The target was a DUF6924 domain-containing protein from Pseudonocardia, possibly a single domain of the full protein, with the sequence: MEFPATRRCPLVRTASDTGEGPWNELLGIITPAVFDVVTEDLFGDWPVDRVVAFALEDGVAERHPLLFVVDERTLTDHGFPVVAADLRDEPGRTLRIAAIQLWSVGTDVPHGAVEFAAYADQAQLQPDRVFRGFG

The starting binder was a 120-residue nanobody (VHH): DVQLVESGGGLVQAGGSLGLSCAASGTIINIFKVGWYRQAPGKQREMVATSFSNGLINYADSAKGRFTISRDNAKNTVYLQMNSLKPEDTAVYYCNYYTFDEDGDIDAYWGQGTQVTVSS

The predicted pose of the binder on its target:
């Protein structure tokens, strides 16, 4: 199995138990997207760490500095906390980012405006460890 | 080739105000994000304020309540109003725009920067 090729940073879904309603609501928040949604159902029920490790092993970092993962927590928790994984600076480091903020990390990190660590460090200061903004 | 040009920087006393502007030298379409970033000597670049076409506005903690990002589409210009300035705001300020191109890919445009110096 190969990690699907995308033009922009990939977003994959691992959530298999949640219905289409929360998924469609998430898509409405993040569209137009600054990443590519992988439509192939390849990662159902994979732990996030396994998806990230596979992407790194399969060379996704050669094309993309970030990977996004939508898991069950994303689709069930307030604010749709999407996993963002750093593939470039600290490969394998992850953060949870509220869906409304996804355009922020998805533009600033690939284009070098703000480092992934700035987002991840800010998220770690939050009680639920979800990035909801710099402040 | 489109260029962004910042203006409005300068020297100001602590507690003072400055208005920065950023104008594009050509036509930019499909803008979905505009922003101001700053870099002080020896520090990494940080976000100050960003405005997205989906209605989201982000401010850094250090800017919140003092700085306001705004945009004039007719003039193709983005602004940063900075009030209650502190010496810690001393930095080179950069604007940027992000666009979707015709293929849906993202292009980023950066200015060369304008110096803001806040004396105590």
């Amino acid at each position: 199995m190969e990690f699907p090729a995308t033009r922009r940073c990939p977003l994959v879904r691992t959530a298999s138990d949640t219905g289409e309603g929360p998924w469609n609501e998430l898509l409405g928040i993040i569209t137009p997207a600054v990443f590519d949604v992988v439509t192939e159902d390849l990662f159902g029920d994979w732990p996030v760490d396994r998806v990230v490790a596979f992407a790194l092993e399969d060379g996704v970092a050669e094309r993309h500095p970030l990977l996004f993962v939508v898991d069950e927590r994303t689709l069930t928790d307030h604010g749709f906390p999407v996993v963002a994984a750093d593939l470039r600076d600290e490969p394998g480091r992850t953060l949870r980012i509220a869906a409304i903020q996804l355009w922020s990390v998805g533009t600033d990190v690939p284009h070098g405006a703000v480092e992934f660590a700035a987002y991840a460090d800010q998220a770690q200061l939050q009680p639920d460890r979800v990035f909801r903004g710099f402040g | 080739d489109v260029q962004l040009v910042e203006s409005g920087g300068g020297l100001v006393q602590a507690g003072g105000s400055l208005g920065l502007s950023c104008a594009a030298s050509g036509t930019i379409i499909n803008i979905f994000k505009v922003g101001w970033y700053r870099q002080a000597p020896g520090k990494q670049r940080e976000m100050v304020a960003t405005s997205f076409s989906n209605g989201l506005i982000n401010y850094a903690d250090s800017a919140k309540g003092r700085f306001t990002i705004s945009r004039d589409n007719a003039k193709n210009t983005v602004y940063l109003q900075m009030n209650s300035l502190k010496p810690e705001d001393t930095a080179v300020y950069y604007c940027n725009y992000y666009t979707f191109d015709e293929d849906g890919d993202i292009d980023a445009y950066w200015g060369q920067g304008t110096q803001v110096t806040v004396s105590s």

The site combined a helical stretch of the target, including Q101, W103, S104, T107 and D108, with loops bearing R7, R8, P32 to V34, H111 to E115, F134 and G135. The nanobody's CDR1 and CDR2 lay mainly against the helical stretch, while CDR3 and several framework residues reached into the loops. Residues are numbered sequentially along each chain, not by an antibody scheme.

Each design was made from the best one so far, the incumbent, and compared with it. All structures and outcomes were computational predictions, not laboratory measurements.

L56M, in CDR2, left predicted affinity essentially unchanged. The leucine had rested against the target's Q101, and the methionine lay against the neighboring I100 instead. One hydrophobic contact appeared to have been traded for another of similar worth, and the starting design remained the incumbent.

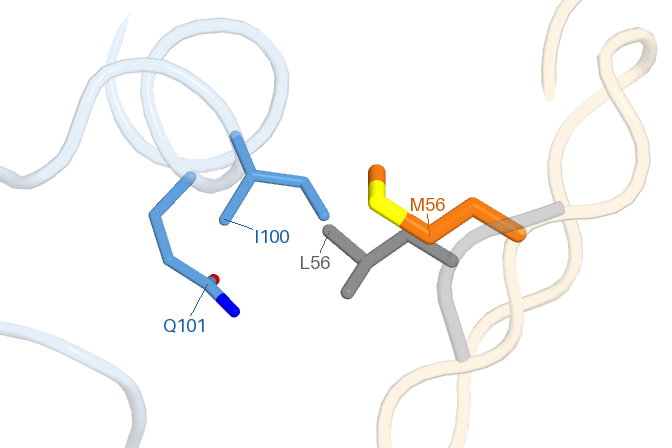
L56M beside target I100 and Q101, with the old side chain in gray, the new one in orange and target residues in blue. The close-ups each come from a single predicted structure, whose polar contacts are dashed; the text follows the consensus of the predictions, so the two can differ.

The predicted effect of D105G+I106T, in CDR3, was neutral. Glycine gave up the salt bridge to the target's R7. Threonine kept the isoleucine's contact with target V34 and replaced packing on target H111 with a hydrogen bond, while the binder's Y37 stopped packing on target D108. Either the salt bridge mattered little or the new bond offset its loss. The pair was not retained.

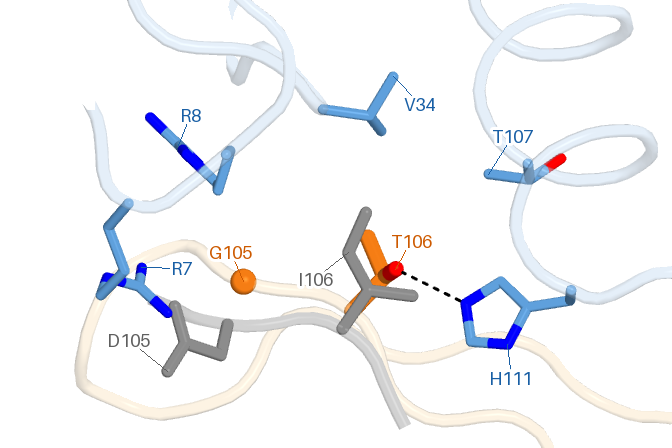
D105G+I106T with target R7, R8, V34, T107 and H111.

Y98K, also in CDR3, was computed to be strongly unfavorable. The tyrosine had packed against the target's T107 and H111, whereas the lysine variant could not be placed on the target with confidence. A flexible, charged chain was probably a poor replacement for a flat ring, even with the target's acidic D108 nearby.

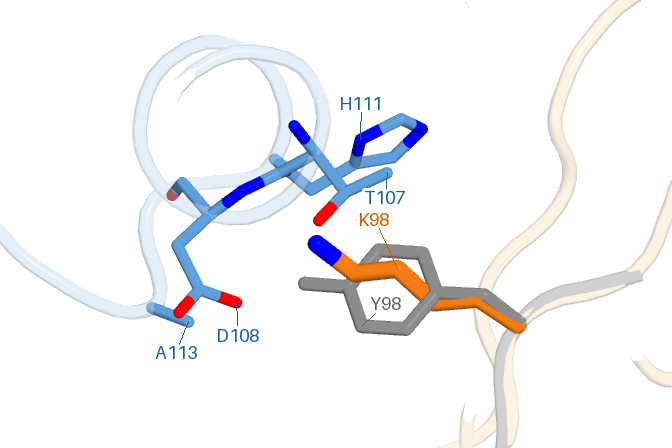
Y98K, laid onto the incumbent's pose, with target T107, D108, H111 and A113.

With Y98F, predicted affinity increased, and this design became the incumbent. Phenylalanine packed on the same target residues, T107 and H111, so the contacts alone did not explain the gain. The ring was plausibly the useful part, while the tyrosine hydroxyl may have paid a cost for leaving water without finding a partner.

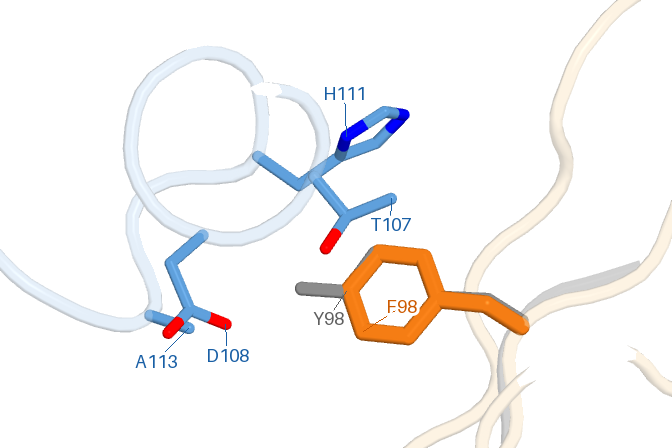
Y98F with target T107, D108, H111 and A113.

F32Y, in CDR1, had a large negative predicted effect. Tyrosine still touched the target's V34, W103 and T107, as phenylalanine had. Farther away, the binder's D61 exchanged its backbone hydrogen bond with target F134 for a bond to G135, and the binder's A108 lost contact with target H111. These shifts did not clearly account for so large a decline, although a hydroxyl may have fitted poorly in this mostly nonpolar patch.

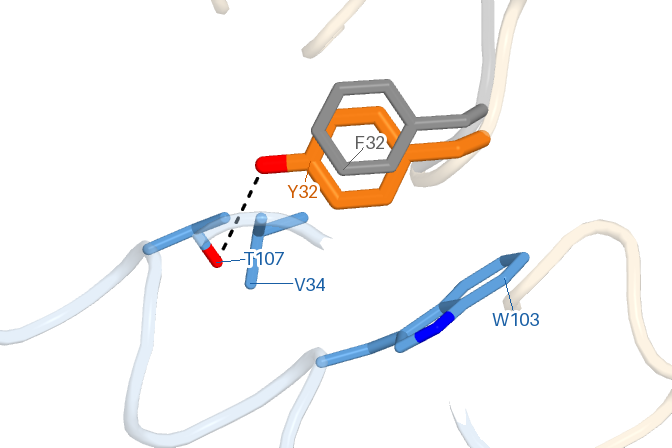
F32Y with target V34, W103 and T107.

Y59F, in CDR2, was computed to be neutral and was not carried forward. Both rings only grazed the target's F134, so removing a hydroxyl here presumably changed little that the target could sense.

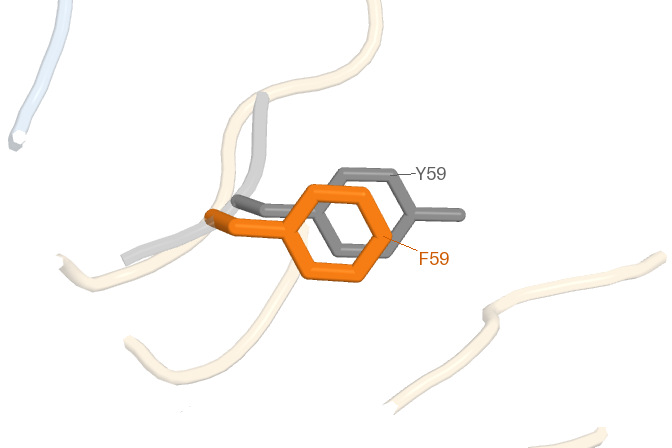
Y59F, with no target residue close enough to be drawn.

Predicted affinity increased greatly with S53Y+L56F, both in CDR2, and the pair entered the incumbent. The small serine had scarcely reached the target's W103, but tyrosine packed against both W103 and P32. Position 56 made only marginal contact with target I100 and Q101 before and after, and the binder's N58 gained a hydrogen bond to target S104. Aromatic rings pack well against proline and tryptophan, making Y53 the likelier source of the gain, though neither substitution was tested alone.

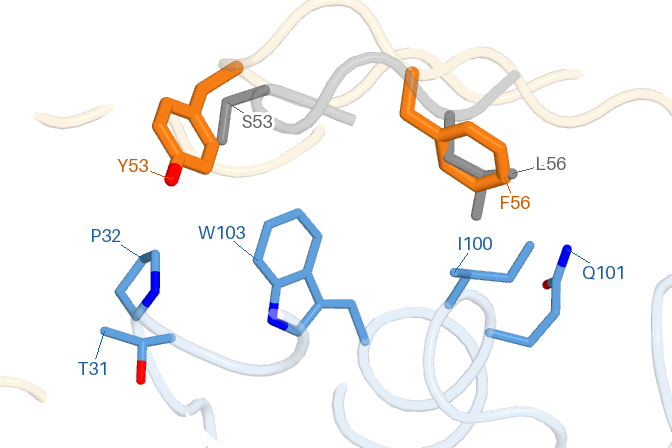
S53Y+L56F with target P32, I100, Q101 and W103.

K33R+N58Q, spanning CDR1 and CDR2, was computed to be highly unfavorable. The lysine had formed a hydrogen bond to the target's T107 and a salt bridge with D108, and the asparagine had bonded to target Q101 and S104. The variant yielded no reliable binding arrangement. Both substitutions preserved chemical character but lengthened the side chain, suggesting that at least one of these polar contacts depended on exact reach.

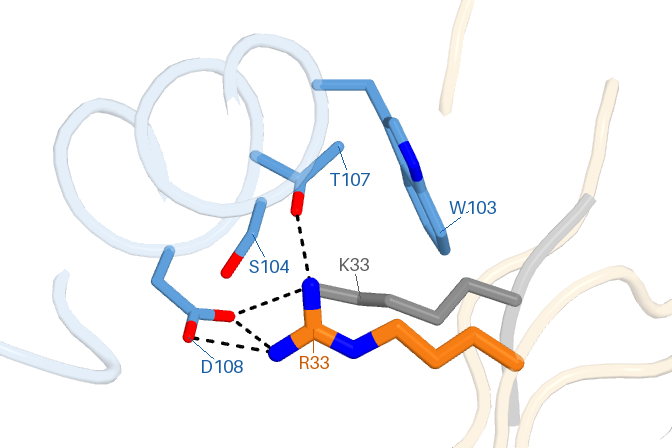
The K33R substitution with target W103, S104, T107 and D108.

F32L+F52Y, in the same two loops, sharply decreased predicted affinity. The binder's F32 had by then been packing on target P32, V34, W103 and T107, whereas leucine merely brushed V34 and T107. Y52 stayed on target W103 and added a hydrogen bond to the backbone of S104, but the binder's N58 lost its own bond to that serine. The binder's F100 also left target P32 and V34. Poorer filling at position 32 was a plausible cause, but could not be separated from the effect of Y52.

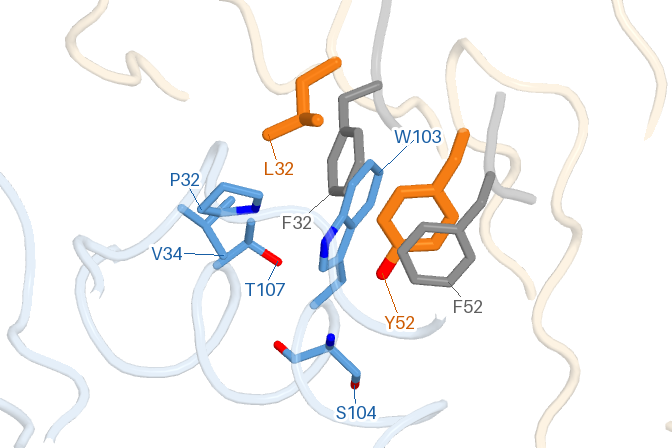
F32L+F52Y with target P32, V34, W103, S104 and T107.

For F56Y+F98R, in CDR2 and CDR3, the predicted effect was strongly negative. F56 had been only lightly engaged with the target's I100 and Q101, while F98 had packed on target T107 and H111. No trustworthy pose emerged for the variant. Arginine was the stronger suspect, since lysine alone at position 98 had given the same result, although a contribution from Y56 could not be excluded.

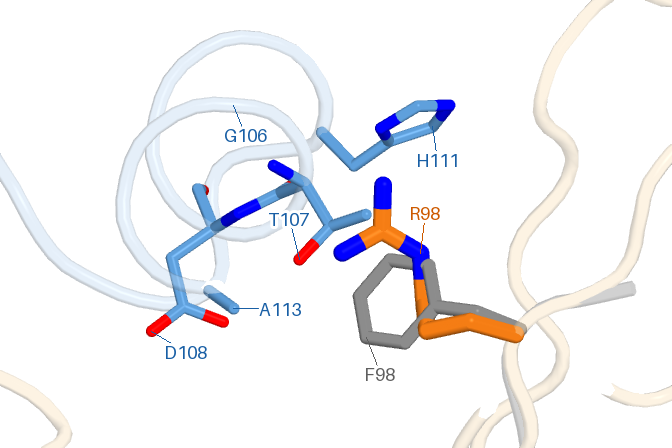
The F98R substitution, laid onto the incumbent's pose, with target T107, D108, H111 and A113.

F100L, in CDR3, was computed to be favorable and was carried forward into a new incumbent. Phenylalanine had contacted the target's P32 and V34, and leucine kept only P32. A lost contact did not explain an improvement, but the smaller hydrophobic side chain may have sat more comfortably against this target loop.

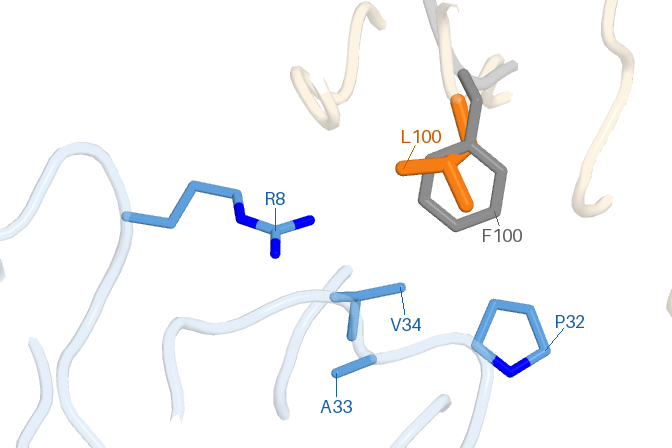
F100L with target R8, P32, A33 and V34.

Predicted affinity decreased steeply with K33H in CDR1. Histidine preserved the hydrogen bond to the target's T107 but not the salt bridge with D108. The framework shifted too: Y37 lost its packing on target D108 and D61 came away from target F134, despite new contacts by the binder's F56 and K64. Histidine is shorter than lysine and mostly uncharged at neutral pH, so this single substitution pointed to the charge pair as an anchor.

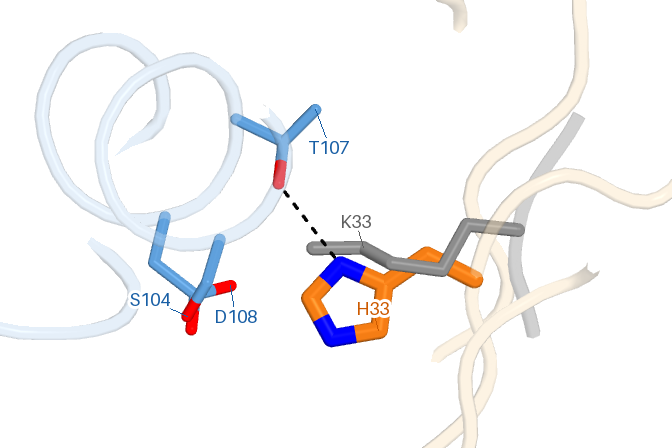
K33H with target S104, T107 and D108.

N54M+L100W, in CDR2 and CDR3, was computed to be very unfavorable. The asparagine had lain against the target's W103, but methionine found no stable partner. Tryptophan touched only target P32, as leucine had, and the binder's D61 stopped packing on target F134. Extra bulk at position 100 may have been costly, in keeping with the advantage of leucine over phenylalanine, but the loss at position 54 could equally have been responsible.

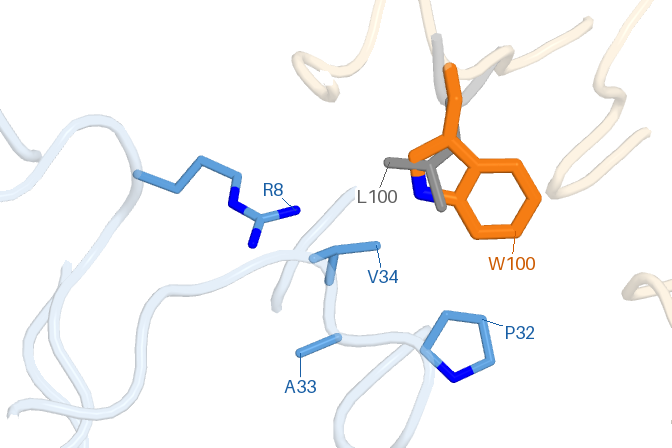
The L100W substitution with target R8, P32, A33 and V34.

The predicted effect of Y53N+I106P, again in CDR2 and CDR3, was negative. Asparagine surrendered the tyrosine's packing on target P32 and hardly reached W103. Proline still lay against target H111 but lost the isoleucine's backbone hydrogen bond to it, along with the contact with target V34. The binder's G104 also lost its backbone bond to target R8, and added packing by K33 and L100 did not compensate. Both the missing ring and proline's constraint on the backbone could have contributed.

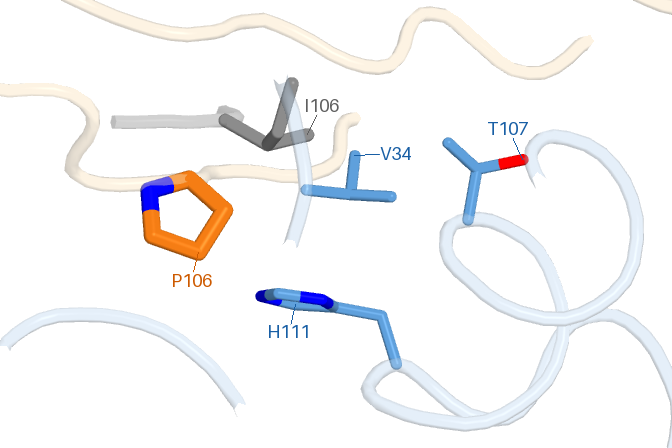
The I106P substitution with target V34, T107 and H111.

I28D+N58L decreased predicted affinity. Position 28, in CDR1, made no lasting contact with the target as either residue. In CDR2, leucine could not reproduce the asparagine's hydrogen bonds to target Q101 and S104. Other contacts rearranged, with the binder's F32 leaving target W103 and its I106 leaving target V34. The lost hydrogen bonds offered the most direct explanation, although an indirect effect of D28 remained possible.

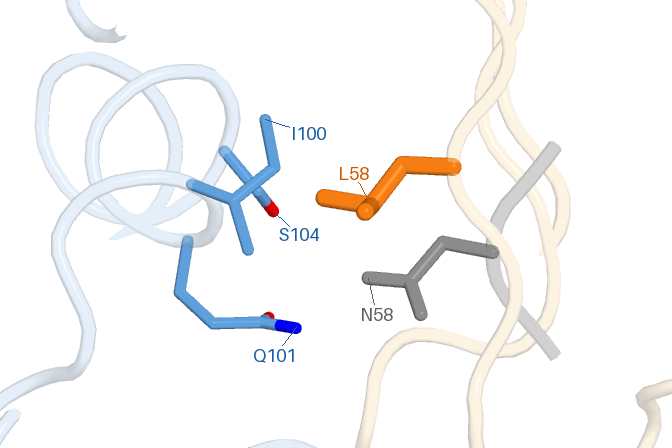
The N58L substitution with target I100, Q101 and S104.

F32Y, now made on the current incumbent, was computed to be strongly unfavorable. This time tyrosine kept only the contact with target T107 and lost V34 and W103. The same large penalty in two backgrounds supported the inference that this patch did not readily accept a hydroxyl on the ring.

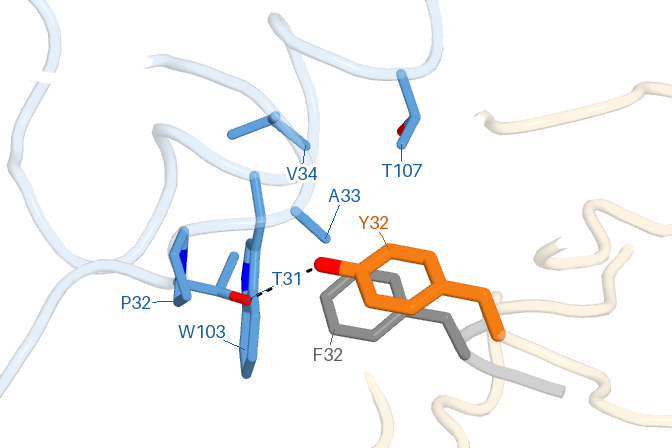
F32Y with target P32, V34, W103 and T107.

With D103Y, in CDR3, predicted affinity stayed about level, and the incumbent stood. The position bonded to the target's R7 through its own backbone in both designs, which probably explained why such different side chains were interchangeable.

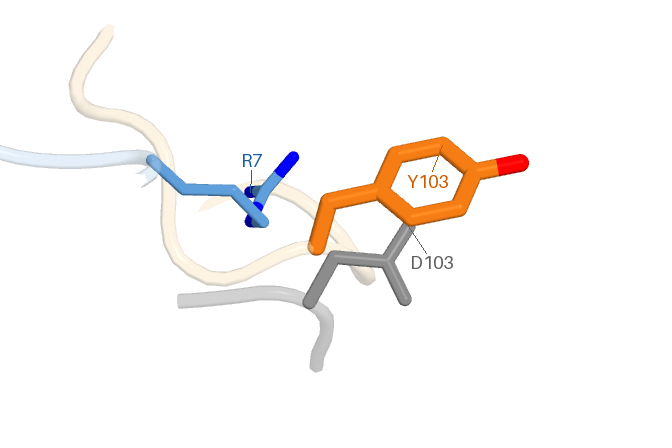
D103Y with target R7.

The best design overall carried S53Y+L56F+Y98F+F100L. It had a confidently modelled interface and far higher predicted affinity than the starting nanobody, and its sequence was: DVQLVESGGGLVQAGGSLGLSCAASGTIINIFKVGWYRQAPGKQREMVATSFYNGFINYADSAKGRFTISRDNAKNTVYLQMNSLKPEDTAVYYCNYFTLDEDGDIDAYWGQGTQVTVSS

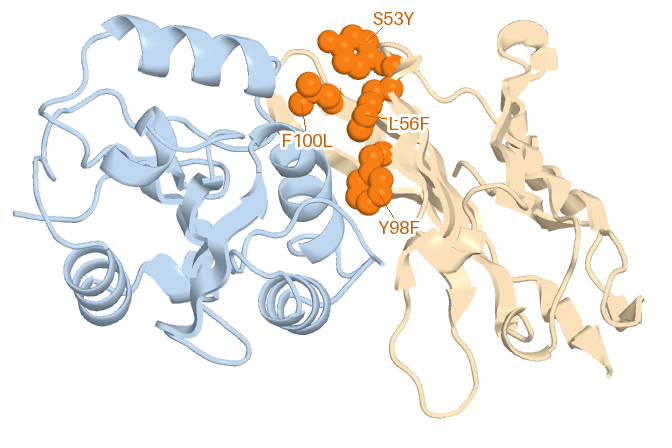
The final complex, with the target in pale blue, the binder in pale orange and the side chains that differ from the start as orange spheres.

Taken together, the predictions favored a binder that covered the target's P32, V34, W103, T107 and H111 with well-fitted, largely nonpolar side chains. On the binder, this meant phenylalanine at 32 and 98, leucine in preference to phenylalanine at 100, and tyrosine at 53, whose benefit was seen only together with F56. Polar contacts were best served by the binder's K33, paired with target D108, and probably by N58, bonded to target Q101 and S104. The binder's F52, N54, I106 and framework residues such as Y37 and D61 completed the interface, though their individual worth was not isolated.

The predictions disfavored a hydroxyl on the ring at binder position 32 or 98, a long positive side chain at 98, and loss of the charge at 33. Paired substitutions also cautioned against lengthening 33 or 58, adding bulk at 100 and placing proline at 106. Binder positions 56, 59 and 103, where side chains touched the target lightly or the contact ran through the backbone, appeared to leave the most freedom.